The target is a colicin immunity protein from Clostridium.

Target sequence: MNNKLSREELIDLVNIIMNSGVDSKTGKEYTDSEVIRMVQIFESNITSPDGSDLIFYPDLCGLKIDASAEEIVDAGLNYKAGENN

Starting antibody Fv, with each chain numbered sequentially: VH: EVQLVESGGALVQPGRSLRLSCAASGFTFSSYRMHWVRQAPGKGLEWVSGISSKGTSIGYADSVKGRFTISRDNAKNSLYLQVNSLRAEDTALYYCVKKGVSYIPSENTIVYTNYWGQGTLVTVSS VL: DIVMTQFPLSLPVTPGEPASISCRSSQSPSSPKYPIFPDWYLQKPGQSPQLLIYLNSVQASGVPDRFSGSGSGTDFTLKISRVEAEDVGVYYCMQKSYPQTFGQGTRLEIK

All structures and outcomes here are computed, so each statement about binding is a prediction from a modeled interface rather than a measurement.

## Mutant 1

The changes are N to Y at heavy-chain position 108 and S to D at light-chain position 57, and the mutant scores far below its parent, the starting design. Heavy-chain N108 only grazes target M1 and N2, and light-chain S57 grazes target I36. The mutant cannot be placed reliably, so the contacts offer no explanation.

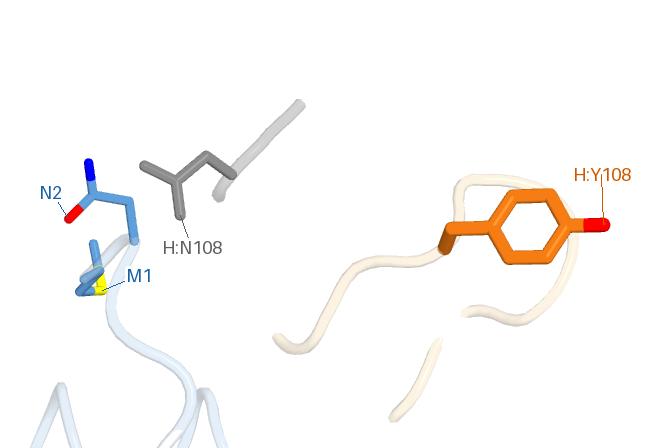
Heavy-chain N to Y at position 108, overlaid on the parent's pose near target M1 and N2, with the old side chain gray, the new one orange and target residues blue. Only one of the repeated predictions is pictured each time, with dashes for its possible hydrogen bonds; a bond that most other predictions lack is treated as absent in the text.

## Mutant 2

With R to S at heavy-chain position 33 and K to R at light-chain position 33, the predicted effect is neutral, and the parent stays. The heavy chain gives up salt bridges to target D50 and D53. The new light-chain arginine rests against target M18 and hydrogen-bonds to the backbone of target A67. Gains may offset losses, or the bridges may be worth less than they appear.

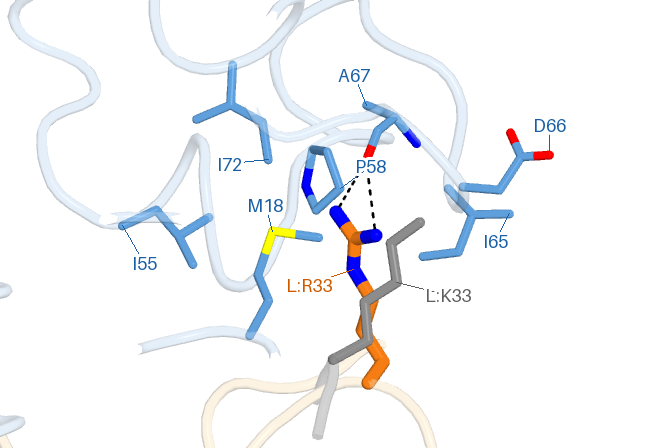
Light-chain K to R at position 33, with target M18, I65, D66 and A67.

## Mutant 3

Two heavy-chain changes, Y to L at position 32 and Y to R at position 112, give a mutant far inferior by the score. In the parent, heavy-chain Y32 lies against target P49, and heavy-chain Y112 hydrogen-bonds to target Q40 and E43. Either ring may matter, but no dependable complex emerges to show which.

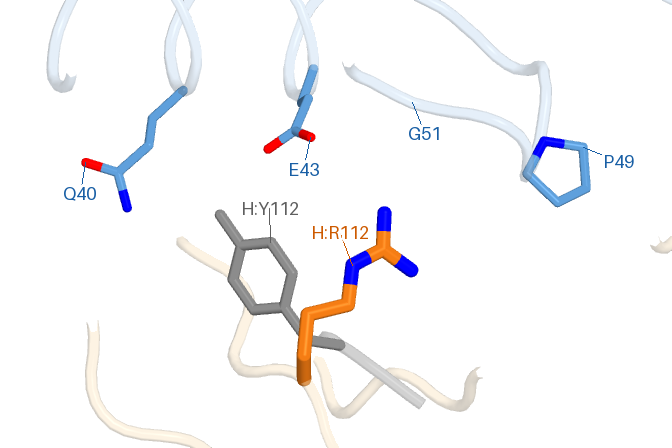
Heavy-chain Y to R at position 112, overlaid on the parent's pose near target Q40 and E43.

## Mutant 4

This mutant combines R to G at heavy-chain position 33 with Y to S at light-chain position 98. It scores above the parent and replaces it. The salt bridges to target D50 and D53 disappear again, while light-chain 98 trades contact with target L60 for a hydrogen bond to target D59.

The pose shifts, and light-chain P32 and K33 now engage target M18 and S20, respectively. Removing two large side chains may let the antibody settle differently, though neither change can be credited alone.

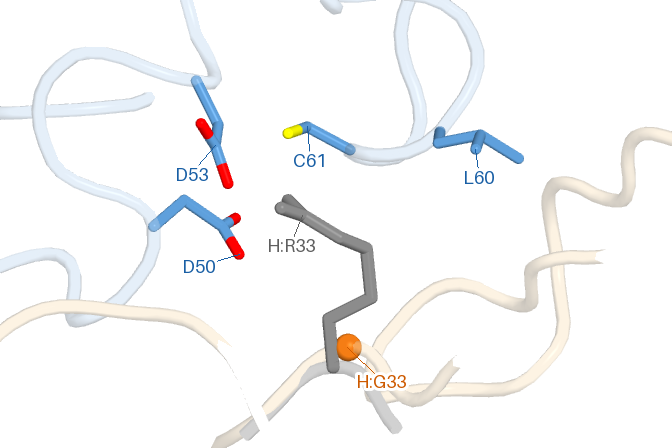
Heavy-chain R to G at position 33, with target D50, D53, L60 and C61.

## Mutant 5

The heavy chain takes I to T at position 58 and V to L at position 101. The predicted effect is positive, and both changes carry forward. Heavy-chain 58 stays peripheral to target D59 and L60. Heavy-chain L101, in CDR-H3, keeps the backbone hydrogen bond and side-chain contact with target P49 and also reaches target E43 and G51. Leucine's extra length plausibly fills this space better, although it is not tested alone.

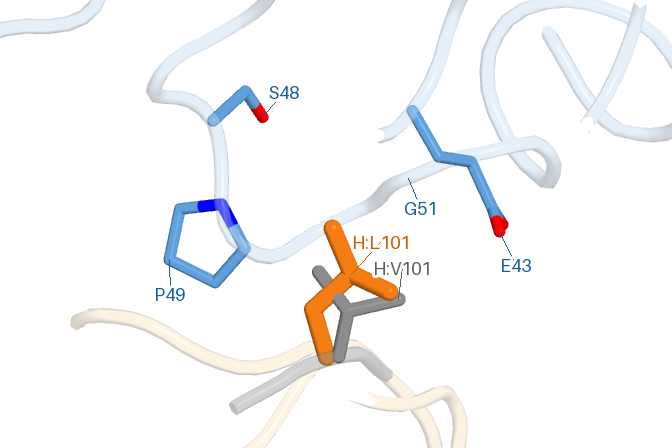
Heavy-chain V to L at position 101, with target E43, P49 and G51.

## Mutant 6

In the light chain, L to N at position 55 and Q to F at position 100 have a strongly negative predicted effect. The parent's L55 sits against target V39 and F56, a nonpolar surface that probably suits an amide poorly. Its Q100 makes a hydrogen bond to target Y57 that a phenylalanine side chain cannot. Both explanations are tentative, since the mutant has no trustworthy pose.

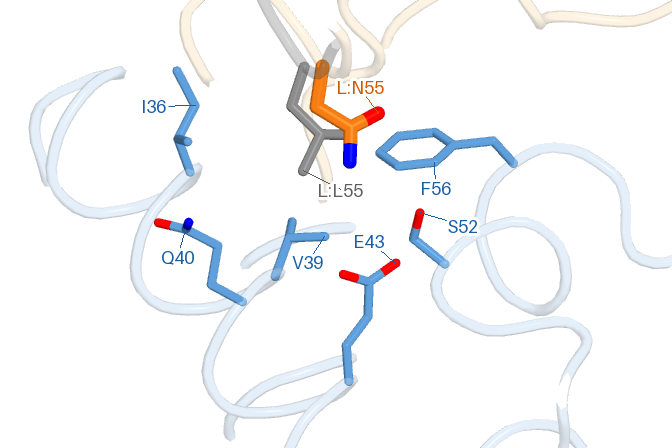
Light-chain L to N at position 55, overlaid on the parent's pose near target V39 and F56.

## Mutant 7

With Y to H at position 34 and Q to R at position 59 of the light chain, the mutant is superior by the score and becomes the parent. Light-chain H34 still contacts target F56, but loses tyrosine's hydrogen bond to that residue's backbone and its contact with target M18. Light-chain 59 has no lasting contact in either form.

Meanwhile, light-chain P32 regains target M18, L55 reaches target I36, and S98 recovers a hydrogen bond to target D59 that mutant 5 had lost. The smaller ring may let its neighbors fit better.

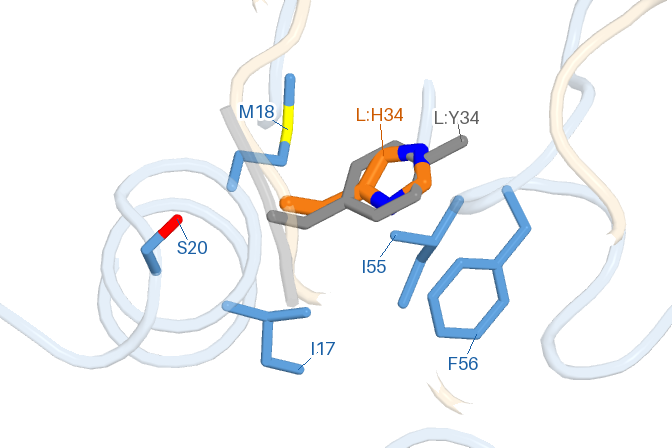
Light-chain Y to H at position 34, with target M18 and F56.

## Mutant 8

Pairing G to S at heavy-chain position 33 with K to R at light-chain position 33 scores below the parent. The serine adds only faint contacts. Light-chain K33 by now makes backbone hydrogen bonds with target M18, N19 and S20, and arginine loses these while reaching toward target D66 and A67. The same two residues are tolerated in mutant 2, perhaps because that parent has no such backbone pairing to lose.

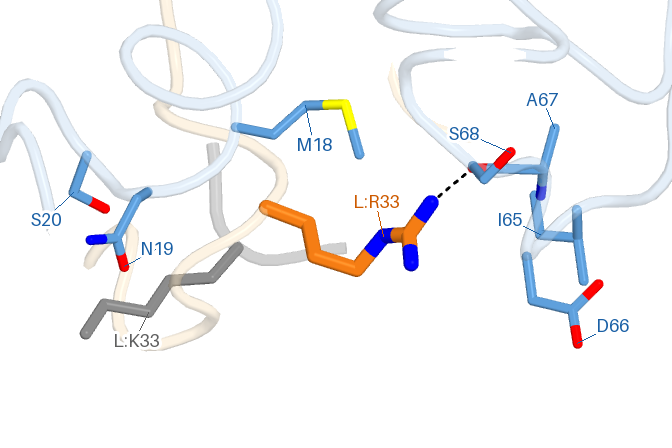
Light-chain K to R at position 33, with target M18, N19, S20, D66 and A67.

## Mutant 9

Heavy-chain S to P at position 31 and Y to T at position 32 have a large negative predicted effect. Proline loses serine's hydrogen bond to target Y79, while threonine still touches target P49. Having no hydroxyl or backbone NH, proline cannot donate a hydrogen bond, and it may also distort CDR-H1. Loss of the tyrosine ring, shared with mutant 3, could contribute too.

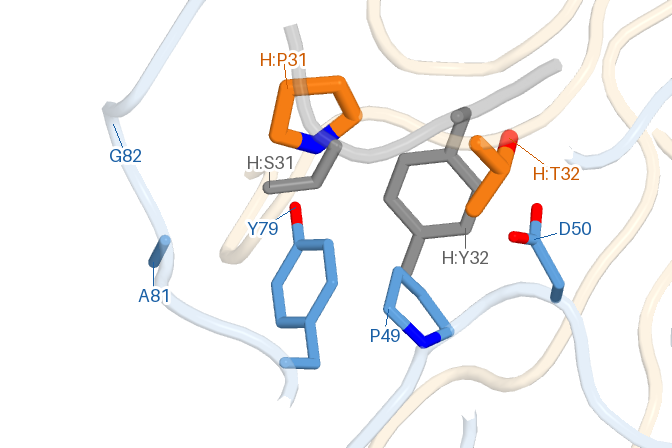
Heavy-chain S to P at position 31 and Y to T at position 32, with target P49 and Y79.

## Mutant 10

The changes are G to P at heavy-chain position 59 and V to E at light-chain position 58. The result is far inferior by the score. The original glycine just brushes target L60, and the valine brushes target I36 and Q40. Proline may strain the backbone, and glutamate puts charge near a nonpolar residue, but modeling yields no reliable complex to check either idea.

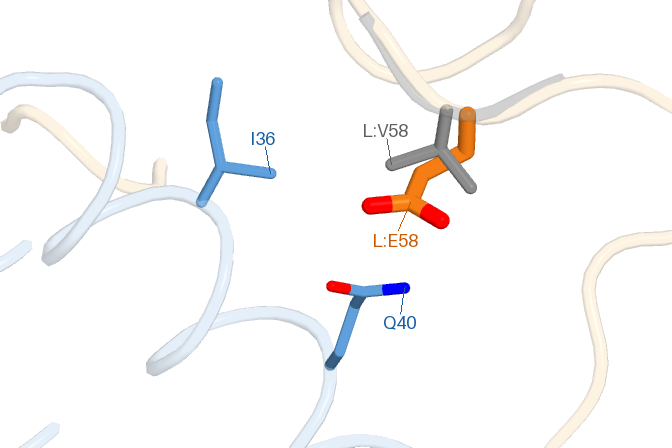
Light-chain V to E at position 58, overlaid on the parent's pose near target I36 and Q40.

## Mutant 11

For S to D at heavy-chain position 57 with F to I at light-chain position 37, the predicted effect is negative. Aspartate keeps the hydrogen bond to the backbone of target G62 but loses contact with target L60. Light-chain F37 spans target D32, V35, I36 and F56, whereas isoleucine retains only I36. A broad aromatic ring seems better suited to this mostly nonpolar helical surface.

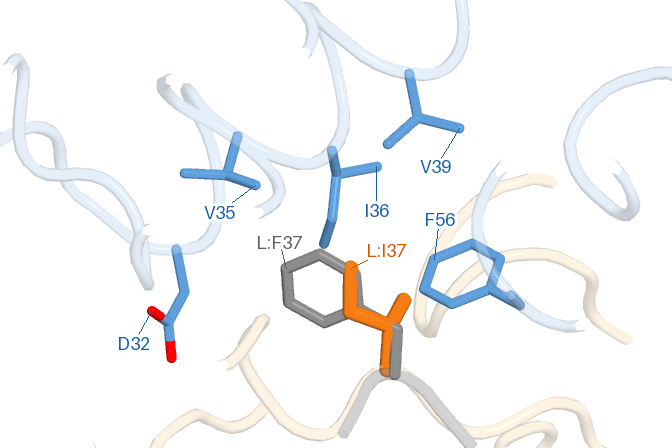
Light-chain F to I at position 37, with target D32, V35, I36 and F56.

## Mutant 12

Changing G to N at position 50 and S to I at position 57 of the heavy chain puts the mutant far below the parent. Asparagine gains contact with target L60, but isoleucine cannot make serine's hydrogen bond to the backbone of target G62. Heavy-chain H35 and S52 also lose target Y57 and C61, respectively, suggesting that the added bulk crowds this target loop.

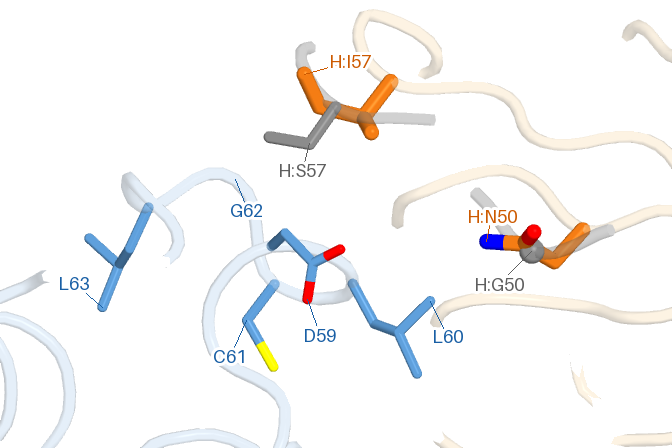
Heavy-chain S to I at position 57 and G to N at position 50, with target L60, C61 and G62.

## Mutant 13

Here heavy-chain G to N at position 50 comes with K to R at position 54, and the mutant is inferior by the score. Asparagine again meets target L60, while arginine loses lysine's faint contact with target K80 and G82. As in mutant 12, the heavy-chain H35 contact with target Y57 and the hydrogen bond to target G62 vanish. The repeat suggests that heavy-chain 50 is best left small.

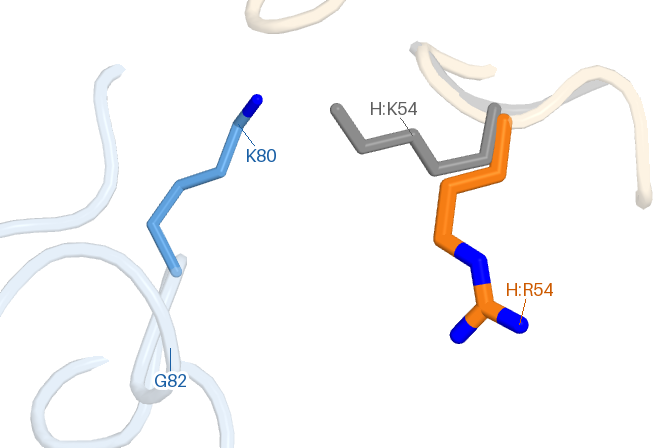
Heavy-chain K to R at position 54, with target K80 and G82.

## Mutant 14

L to F at heavy-chain position 101 and Y to K at light-chain position 54 have a strongly negative predicted effect. The pose moves, and phenylalanine lands on target F56, abandoning target E43, P49 and G51. The lysine loses tyrosine's light contact with target Q40 and E43. A site that takes valine or leucine may be too tight for a ring, though the light-chain framework change could also drive the shift.

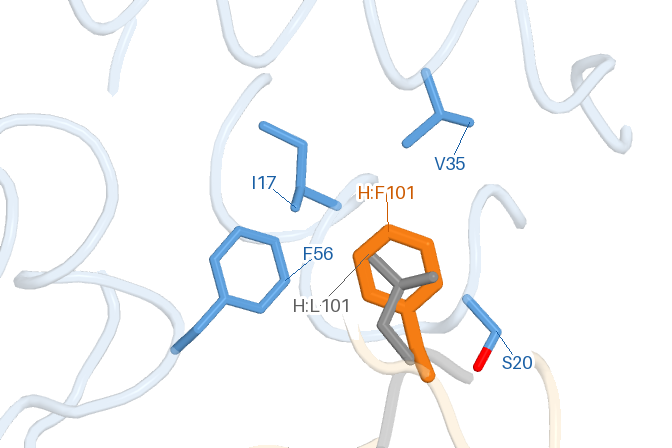
Heavy-chain L to F at position 101, with the parent overlaid on the new pose near target V35 and F56.

## Mutant 15

With K to Q at position 54 and G to V at position 100, both in the heavy chain, the mutant scores far below the parent. Neither new residue holds a target contact, where lysine had skimmed target K80 and G82, and glycine target P49. More tellingly, heavy-chain L101 loses target P49 and G51, including its backbone hydrogen bond. Glycine may permit a loop shape that positions this neighbor.

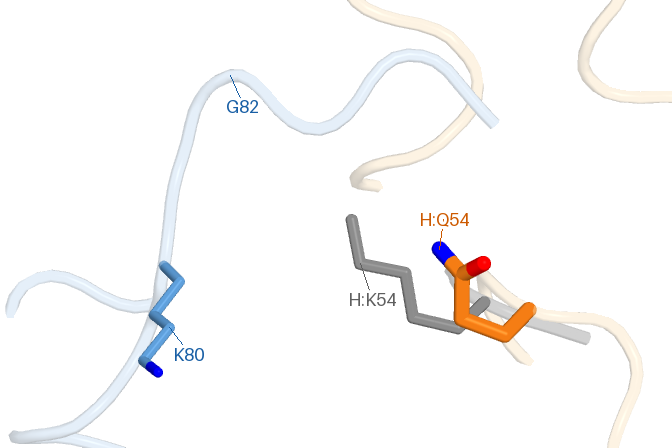
Heavy-chain K to Q at position 54, with target K80 and G82.

## Mutant 16

The predicted effect of Y to H at heavy-chain position 112 with S to D at light-chain position 98 is negative. In this parent, heavy-chain Y112 hydrogen-bonds to target D53, and histidine turns to target E43 instead. Aspartate replaces serine's hydrogen bond to target D59 with a nearby like charge, which is probably repulsive. A new salt bridge from light-chain K96 to target D53 does not make up the difference.

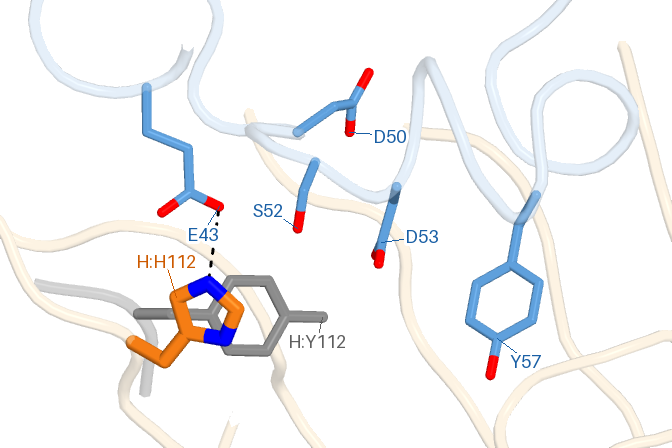
Heavy-chain Y to H at position 112, with target E43 and D53.

## Mutant 17

Light-chain Y to S at position 54 and S to Y at position 97 leave the mutant far inferior by the score, with no credible pose. The original tyrosine only skims target Q40 and E43, and the serine target F56, so direct contacts explain little. Together with mutant 14, the result hints that light-chain Y54 supports the surrounding loops.

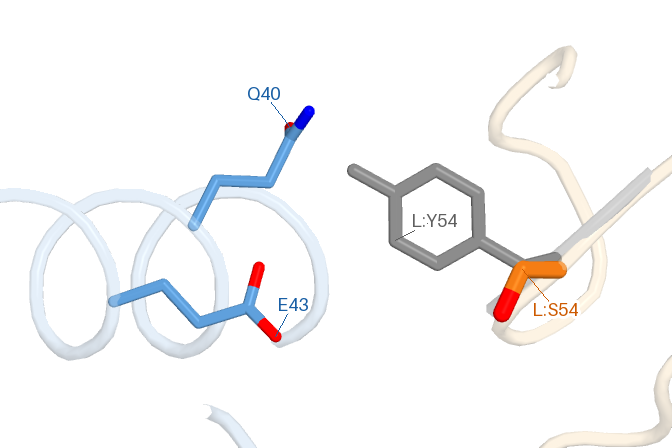
Light-chain Y to S at position 54, overlaid on the parent's pose near target Q40 and E43.

## Mutant 18

The light chain receives K to F at position 33 and S to E at position 57, and scores far below the parent. The pose shifts, and phenylalanine merely brushes target M18, losing lysine's backbone pairing with target M18 through S20. Glutamate loses serine's slight contact with target I36. As in mutant 1, an acid at light-chain 57 accompanies a large drop, possibly because the target is itself acidic.

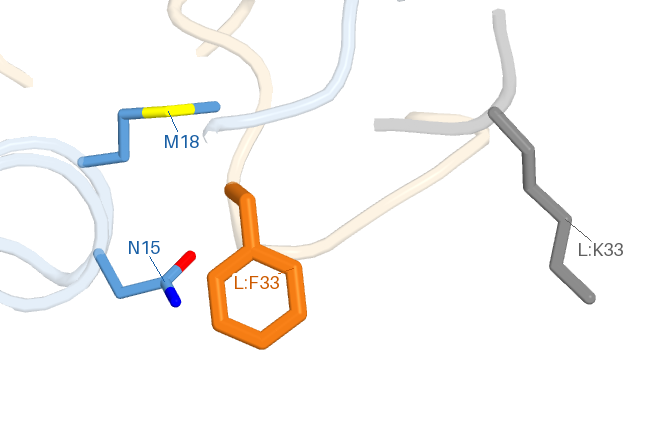
Light-chain K to F at position 33, with the parent overlaid on the new pose near target N15 and M18.

## The resulting design

Mutant 7 is the best overall, scoring far above the start with a confidently modeled interface. Its heavy chain carries R to G at position 33, I to T at position 58 and V to L at position 101. Its light chain carries Y to H at position 34, Q to R at position 59 and Y to S at position 98.

Final sequence: VH: EVQLVESGGALVQPGRSLRLSCAASGFTFSSYGMHWVRQAPGKGLEWVSGISSKGTSTGYADSVKGRFTISRDNAKNSLYLQVNSLRAEDTALYYCVKKGLSYIPSENTIVYTNYWGQGTLVTVSS VL: DIVMTQFPLSLPVTPGEPASISCRSSQSPSSPKHPIFPDWYLQKPGQSPQLLIYLNSVRASGVPDRFSGSGSGTDFTLKISRVEAEDVGVYYCMQKSSPQTFGQGTRLEIK

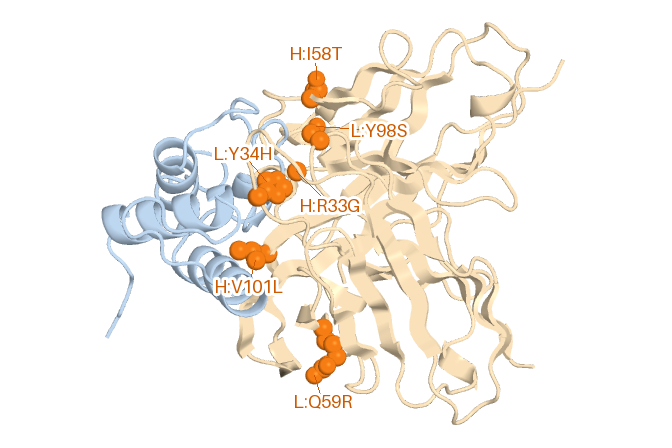
The whole final complex, with the target pale blue, the binder pale orange and side chains that differ from the start as orange spheres.

## What this target wants

Because the changes come in pairs, these preferences are inferences. The predictions favor covering the target's nonpolar V35, I36, V39 and F56 with an aromatic ring at light-chain 37, leucine at light-chain 55 and a compact ring at light-chain 34. Around target P49, they favor heavy-chain Y32 and a medium aliphatic side chain at heavy-chain 101, with glycine before it.

Among polar contacts, they favor small hydroxyl side chains at heavy-chain 31, heavy-chain 57 and light-chain 98, facing target Y79, G62 and D59, respectively. They also favor keeping heavy-chain Y112 against target D53, light-chain K96 and Q100 against target Y57, and light-chain K33 with its backbone paired to target M18 through S20. Salt bridges from heavy-chain 33 appear dispensable, even on this acidic target.

The predictions argue against added bulk at heavy-chain 50 or 100, proline at heavy-chain 31 or 59, replacing light-chain Y54, and acidic side chains at light-chain 57, 58 or 98.